User: A phenylalanine in a loop of my target, a TIGR04076 family protein, sits among hydrophobic side chains of a 77-residue minibinder. How is the interface arranged around it?

Target: MEEKKQTFGALRRRLRMKFCRLRATVVKKEGFCYHHYEVGNQFVFEDFTHPQKDFCLGAVHSMFPAMYALTFGAEFPFMENTRSLRTTCPDGKKVEFLIEVIDEQGNVLAKPRSAAPAGPNPKTMDIEIKECTGKCHYGYEIGDKIRVKGLKCPDGFCGAAYHMMFPTLFALNFGASYPFMENPDSLDTLTCPDGGHVVFKLTRVEEKDK

Starting binder: GLLSIEEFREEAFKALAEFKREGADPKKVQILRDFIEEEPEDAYYFWKKIVNAFQARSRKRQREIAEIFVRFVLRLL

Here is the predicted structure of the unmutated complex.
């Protein structure tokens, strides 16, 4: 009996190292697409941060939060398959994609939604300023906390930082987790796109209703 | 660019040595070292997944994430 092989197998299972691929399928087209996408076209993303050559940049931009969220365990309770999401092309919604998690053989790794209709279950996230190495033009200082409720913009929210944080905020809102973090409900080294002047920690928090 | 698999291995081994000096269980350290040496593509794949969570573009940040990977795996073992 090979104890080492069993240990590696158990470790791989705990790490969830099985390759997780994303597939985008065009499910609706209303109008002209200058990339000539048609219903039924499919695109596989082995690594969502390295999209395939010649794929539409507008589509990648609109799909990125969904791809990020699905990769890190988000579930969309309003979808029949909660491990999927529809996104639309930013060019007037001319093309709609269904994004699904698939295995190495191309089989959909689906999770059916519950029988009860999925209502909104908005989450509360805390954003904490962990580091500030220069003067932030928005006035953030170390120790500042910003609360985001239901993916609504709080007062004084920096749009550039928001843009960078949105995939993580979106993922956390829909149940993503980061098991390599001490708190898996958090991700604690996001940096401001303005040269790293500000470093953020994002945490999904529990809050009593009302 | 992304660190190569060899660059990742070097950073991971460096982090392992530091955790061993800090009192990490030598048996667990050896198991993880063996995993990285014998199954480097699996170790690299999970490290890349962590890199993608952080959206880490700089090689400095990617090296720091190798330490996060090692710490996490030692905790699981």
């Amino acid at each position: 009996m090979e104890e080492k092989k069993q240990t590696f197998g158990a470790l791989r299972r705990r790490l969830r190292m099985k390759f997780c691929r994303l597939r985008a399928t065009v499910v609706k087209k209303e109008g002209f697409c200058y990339h000539h996408y048609e219903v039924g076209n499919q695109f596989v993303f082995e690594d969502f941060t390295h999209p395939q050559k010649d794929f539409c940049l507008g589509a990648v931009h609109s799909m990125f939060p969904a791809m990020y969220a699905l990769t890190f365990g988000a579930e969309f309770p309003f979808m029949e398959n909660t491990r999927s999401l529809r996104t639309t092309c930013p060019d007037g919604k001319k093309v709609e994609f269904l994004i699904e998690v698939i295995d190495e053989q191309g089989n959909v790794l689906a999770k059916p939604r519950s029988a009860a209709p999925a209502g909104p279950n908005p989450k509360t996230m805390d954003i904490e300023i962990k580091e500030c190495t220069g003067k932030c033009h928005y006035g953030y200082e170390i120790g500042d906390k910003i609360r985001v409720k239901g993916l609504k913009c709080p007062d004084g929210f920096c749009g550039a930082a928001y843009h960078m944080m949105f995939p993580t905020l979106f993922a956390l809102n829909f149940g993503a987790s980061y098991p390599f973090m001490e708190n898996p409900d958090s991700l604690d080294t996001l940096t401001c796109p303005d040269g790293g002047h500000v470093v953020f920690k994002l945490t999904r928090v529990e809050e009593k209703d009302k | 660019g992304l660190l190569s698999i060899e660059e990742f291995r070097e950073e991971a081994f460096k982090a392992l040595a530091e955790f061993k000096r800090e009192g990490a269980d030598p048996k667990k350290v050896q198991i993880l070292r063996d995993f990285i040496e014998e199954e480097p593509e699996d170790a690299y794949y999970f490290w890349k997944k962590i890199v993608n969570a952080f959206q880490a573009r700089s090689r400095k940040r990617q090296r720091e994430i190798a330490e996060i990977f090692v710490r996490f795996v030692l905790r699981l073992l």

Advisor: That residue is target F180, and binder I50, A53, F54, I68 and F72 gather around it. Nearby, a target helix presents F8, L11 and L15 to the binder's second, third and fourth helices, with target K4 and R12 forming salt bridges alongside. The structures are modelled rather than measured, so every effect on binding is a prediction.

User: What does the first step, F54→S + E64→R, do?

Advisor: It outperforms the starting design in silico and becomes the incumbent, the design that further mutations build on. Binder F54, at the end of helix 3, lies against target F180, M181 and L187. Serine keeps only L187 of these, but adds hydrogen bonds to target T189 and a backbone pairing with L190. In helix 4, binder E64 has no steady partner, whereas arginine forms a salt bridge with target D188. Polar pairing plausibly suits this loop, though this step cannot divide the credit.

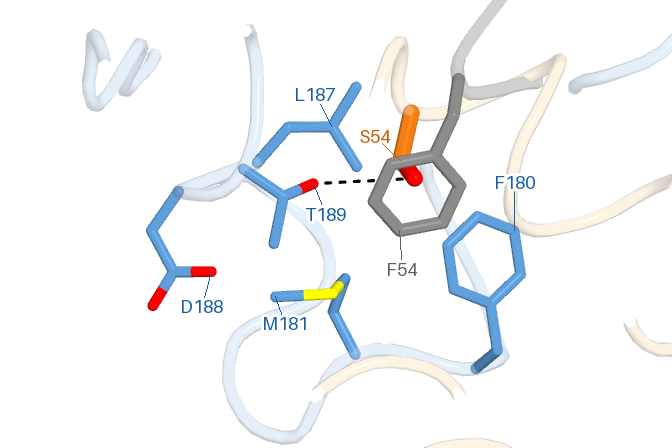
F54→S beside target F180, M181, L187 and T189, with the old side chain gray, the new one orange and target residues blue. These views use one predicted model apiece and draw its polar contacts as dashes; the discussion ignores those that don't recur across predictions.

User: What about I68→S + V73→R?

Advisor: The pair underperforms in silico by a wide margin and is dropped. In helix 4, serine at 68 still reaches target F180 but loses M181. Arginine at 73 hydrogen-bonds to the backbone of target L15 but leaves L11, as does binder F35. Both mutations put polar groups against hydrophobic surface, so either could be responsible.

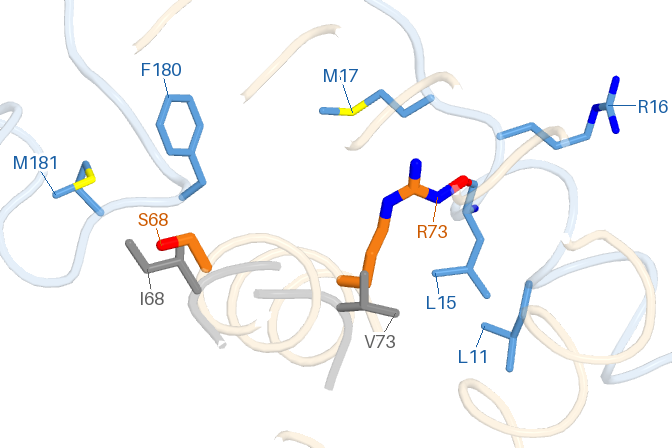
I68→S and V73→R with target L11, L15, F180 and M181.

User: And R61→V on its own?

Advisor: By the model, this design is more likely to bind, and it takes over as the incumbent. The helix 4 arginine stretches across target E131, T189 and V199, with a salt bridge to E131. Valine gives up that bridge and rests against target T189 and T191. A compact, branched side chain seems to fit these threonines well enough to outweigh the lost charge pair.

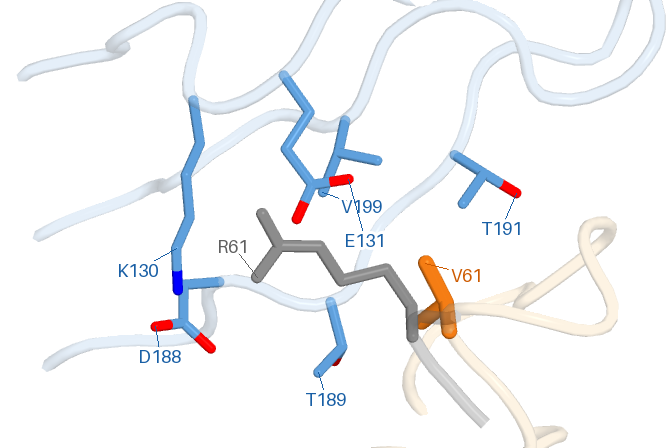
R61→V among target E131, T189, T191 and V199.

User: How does K49→L fare?

Advisor: It performs about level with the incumbent in silico, so K49 stays. This helix 3 lysine lies along target F19 and D47 and forms a salt bridge with the latter. Leucine touches both without the charge, suggesting that the bridge adds little net benefit.

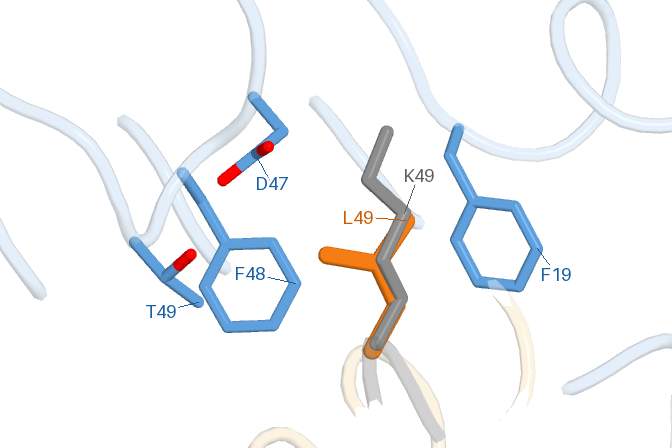
K49→L near target F19 and D47.

User: What happens with F35→M + R57→H?

Advisor: Binding becomes far less likely, by the model, and neither is kept. Binder F35 in helix 2 covers target F8 and L11, while methionine shifts to Q6, T7 and F8, and the binder's salt bridges to target K4 disappear. Histidine at loop position 57 preserves the arginine's contacts with target T191 and P193. That points toward position 35, without isolating it.

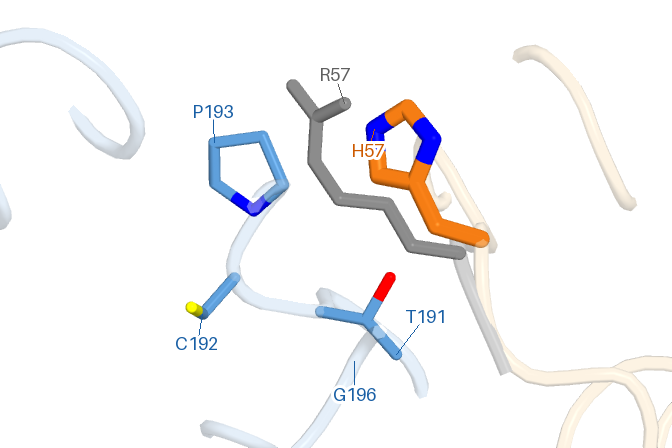
R57→H beside target T191, C192 and P193.

User: What does N52→I give?

Advisor: There is no appreciable change in silico, and the incumbent stands. Binder N52 in helix 3 touches target T49, and isoleucine extends that contact to F48. The extra hydrophobic contact brings no evident gain.

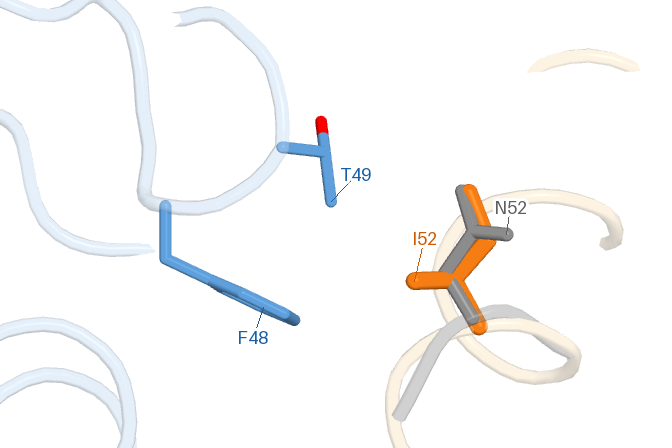
N52→I with target F48 and T49.

User: How about I50→L + V73→W?

Advisor: This variant heavily underperforms in silico and is set aside. Binder position 50 still meets target F180, and 73 still meets L11 and L15, so the direct partners do not explain the drop. Binder K49 does lose its hold on target D47. Bulky tryptophan or differently branched leucine may disturb how the helices seat.

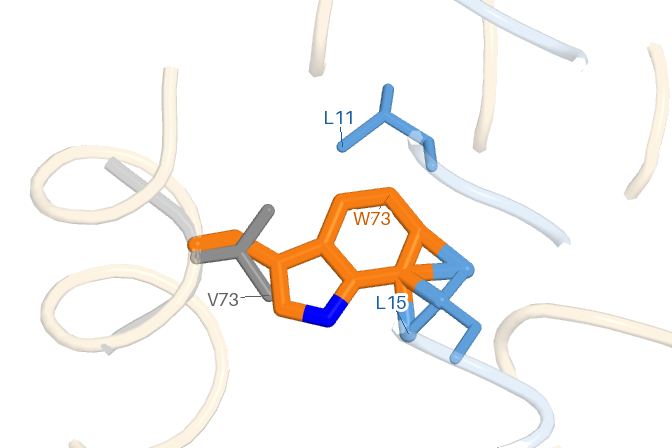
V73→W against target L11 and L15.

User: And V61→K + L76→W?

Advisor: The model makes this design less likely to bind, so the incumbent remains. Lysine at 61 recovers the salt bridge to target E131 but loses T191, much like the earlier arginine. Near the end of helix 4, tryptophan at 76 lies against target R14 and L15 but lacks the leucine's backbone hydrogen bond to R14. Either exchange could carry the cost.

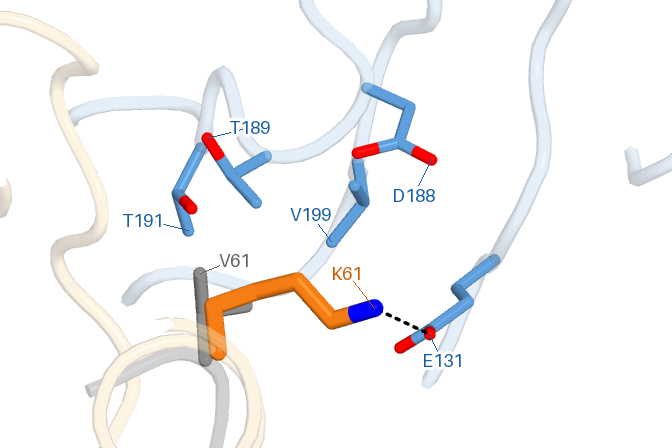
V61→K among target E131, T189, T191 and V199.

User: What comes of F72→W + L76→E?

Advisor: Together they outperform the incumbent in silico, and both are carried forward. Binder F72 sits between target L15 and K18 on one side and P179 and F180 on the other. Tryptophan keeps these partners and also reaches target F19. Glutamate at 76 retains the backbone hydrogen bond to target R14 and adds salt bridges to R14 and K18. Fuller packing and complementary charge are both reasonable explanations, and their shares are unknown.

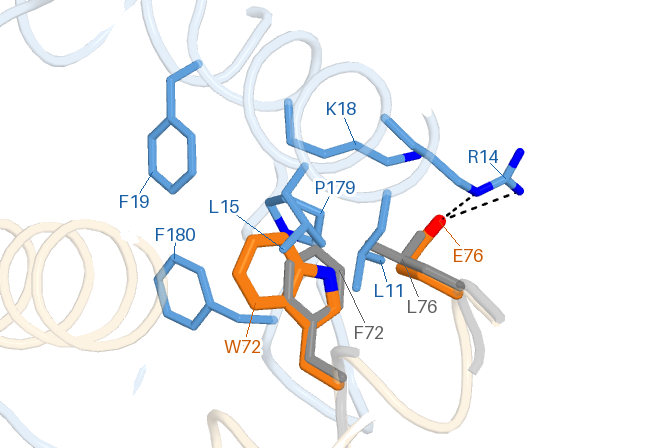
F72→W and L76→E with target R14, L15, K18, F19 and F180.

User: What does N52→W do?

Advisor: It leaves binding about as likely as before, by the model, and is not adopted. In the current incumbent, binder N52 already touches target F48 and T49, and the much larger ring finds no further partner.

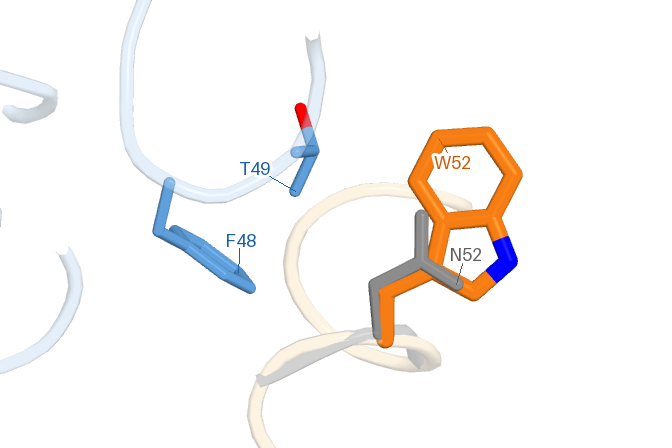
N52→W beside target F48 and T49.

User: And N52→K?

Advisor: Lysine roughly ties with the incumbent in silico, so asparagine stays. Its neighbors are again target F48 and T49. With branched, aromatic and charged replacements all tolerated, this position appears to ask little of its side chain.

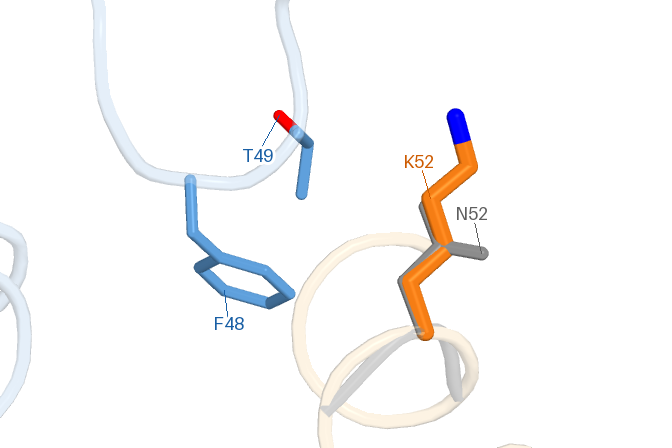
N52→K next to target F48 and T49.

User: How does F46→M turn out?

Advisor: It underperforms in silico, and F46 is retained. The helix 3 ring lies across target R12, L15 and R16. Methionine trades R12 for target F19, while binder K49 loses some contact with target D47 and T49. A flat, rigid ring probably covers the leucine and the arginines' hydrocarbon stems better than a flexible chain does.

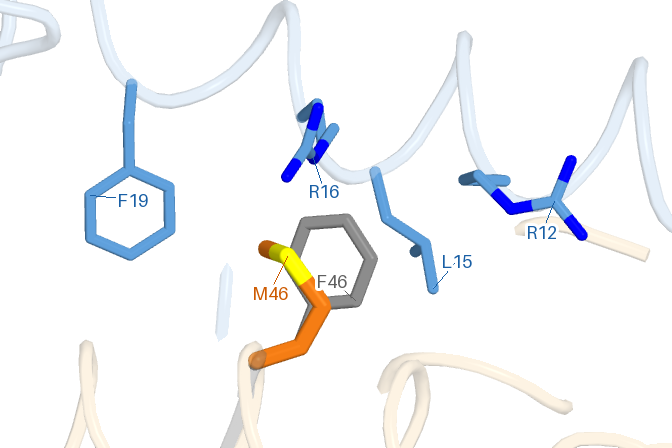
F46→M among target R12, L15, R16 and F19.

User: What about R71→K?

Advisor: By the model, the two are about equally likely to bind, and R71 remains. Either residue reaches from helix 4 to form a salt bridge with target E182, consistent with their shared positive charge.

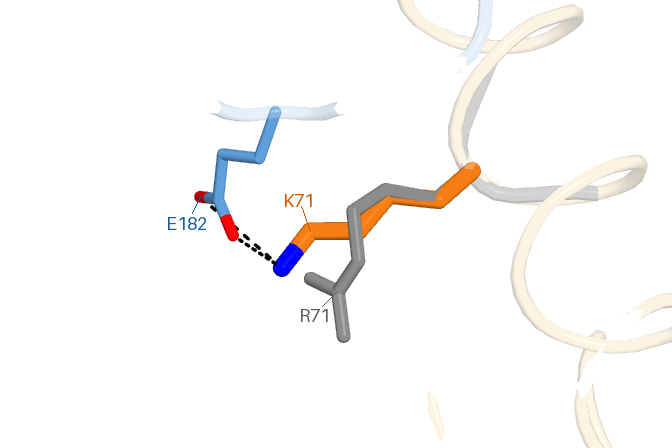
R71→K facing target E182.

User: What happens with R64→E, which restores the starting residue?

Advisor: Performance in silico is essentially unchanged, and the incumbent keeps R64. The arginine has a salt bridge and a hydrogen bond to target D188, but sits near the like charge of target K130. Glutamate loses those bonds and approaches another like charge, target E131. Neither charge seems ideal for this mixed patch. The result also suggests that F54→S supplies most of the first step's gain, although the surrounding design now differs.

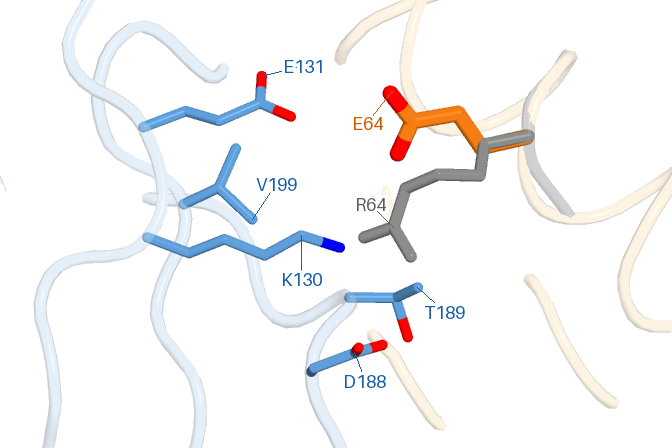
R64→E near target K130, E131 and D188.

User: And A53→G + S54→A?

Advisor: This design is much less likely to bind, by the model, and is discarded. Binder A53 tucks against the target's F48 and F72, whereas glycine keeps just the backbone hydrogen bond to target Y68. Alanine at 54 lacks the hydroxyl that bonds to target T189, and bonds through its backbone instead. Lost packing, the missing hydroxyl and glycine's tendency to loosen a helix could all contribute.

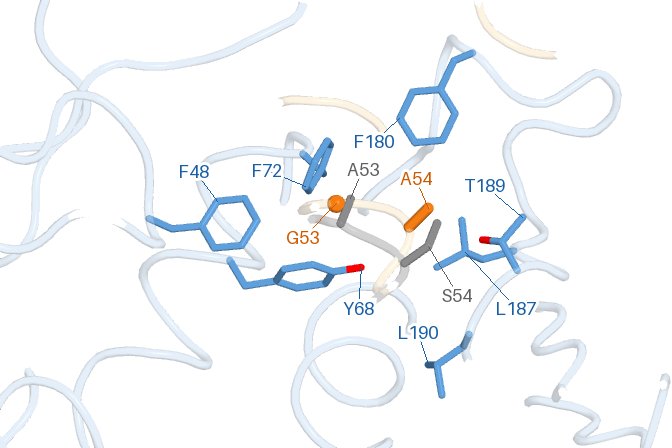
A53→G and S54→A with target F48, Y68, F72 and T189.

User: How does N52→L + V73→M compare?

Advisor: It underperforms the incumbent in silico, so neither mutation stays. Binder position 52 still touches target F48 and T49, and 73 still touches L11 and L15, but binder E76 slips off target L15. Given the tolerance at 52, methionine is the likelier cause, perhaps because it is too long for the valine's space.

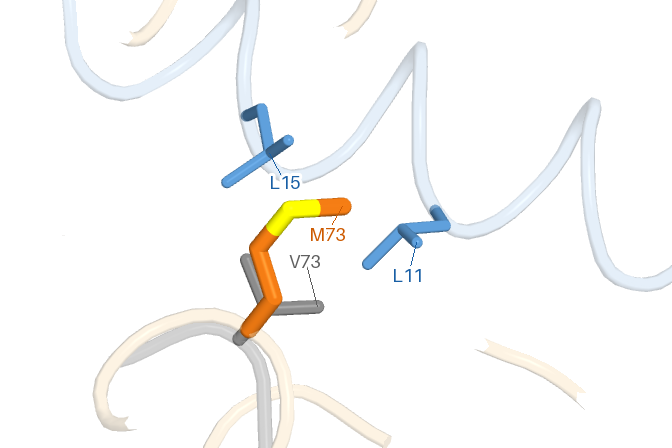
V73→M against target L11 and L15.

User: What is the effect of I50→S + R57→V?

Advisor: In silico it underperforms severely, leaving the incumbent in place. Serine at 50 remains next to target F180 but offers the ring much less hydrophobic surface. Valine at 57 keeps the backbone hydrogen bond to target T191 and loses contact with P193. Either loss might account for the result.

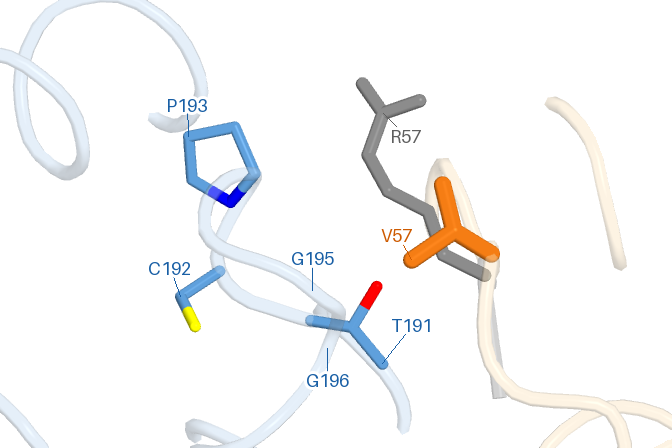
R57→V beside target T191, C192 and P193.

User: And D34→E + E38→D?

Advisor: The swap is about neutral in silico and is not carried forward. Both helix 2 positions still touch target F8. Position 38 keeps its salt bridge to target K4 while 34 loses its own, so the lysine apparently does not need both acids.

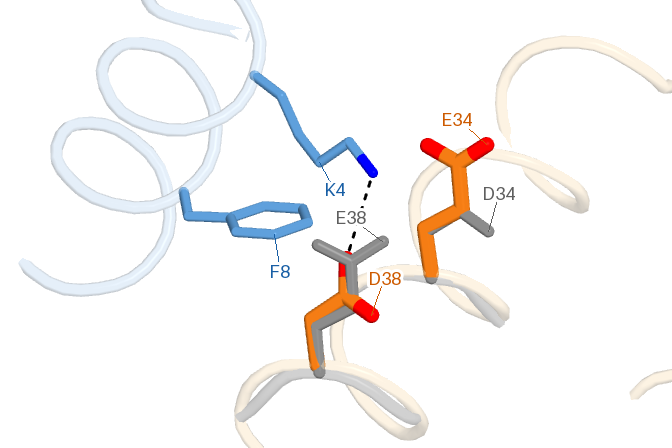
D34→E and E38→D with target K4 and F8.

User: Which design comes out best overall?

Advisor: The one carrying F54→S + R61→V + E64→R + F72→W + L76→E. It far outperforms the starting design in silico, and its interface is predicted with confidence.

Final binder: GLLSIEEFREEAFKALAEFKREGADPKKVQILRDFIEEEPEDAYYFWKKIVNASQARSRKVQRRIAEIFVRWVLREL

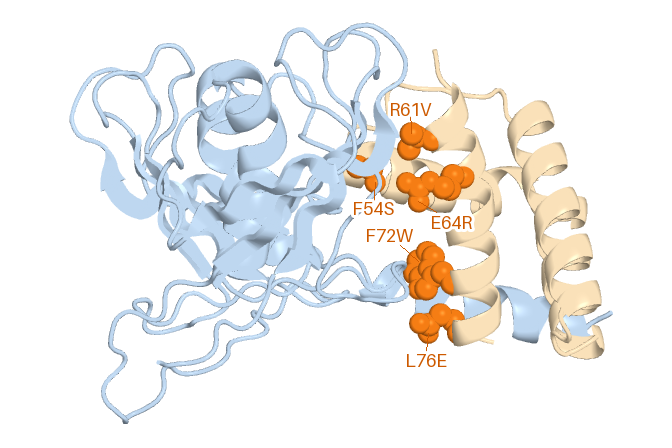
The whole final complex, with the target pale blue, the binder pale orange and side chains that differ from the start as orange spheres.

User: So what does this target want from a binder?

Advisor: The predictions favor closely fitted hydrophobic cover for target F8, L11, L15 and F180. In the binder, that means aromatic rings at 35, 46 and 72, isoleucines at 50 and 68, and a compact valine at 73. Of these, only F46 is tested alone, so the others are inferred from paired mutations.

Along the target loop around T189 and T191, the predictions favor small binder residues: a hydrogen-bonding serine at 54, and valine over a long, positive side chain at 61. Alanine at 53 suits the target's F48 and F72. Glutamate at 76, facing target R14 and K18, is favored in combination with tryptophan at 72. Binder position 52 is permissive, and 34, 38, 49, 64 and 71 tolerate the substitutions tried.

The changes to avoid are those found in designs predicted to bind less well: polar replacements for the isoleucines around target F180, larger side chains at 73, methionine in place of the rings at 35 or 46, and trimming 53 and 54 together.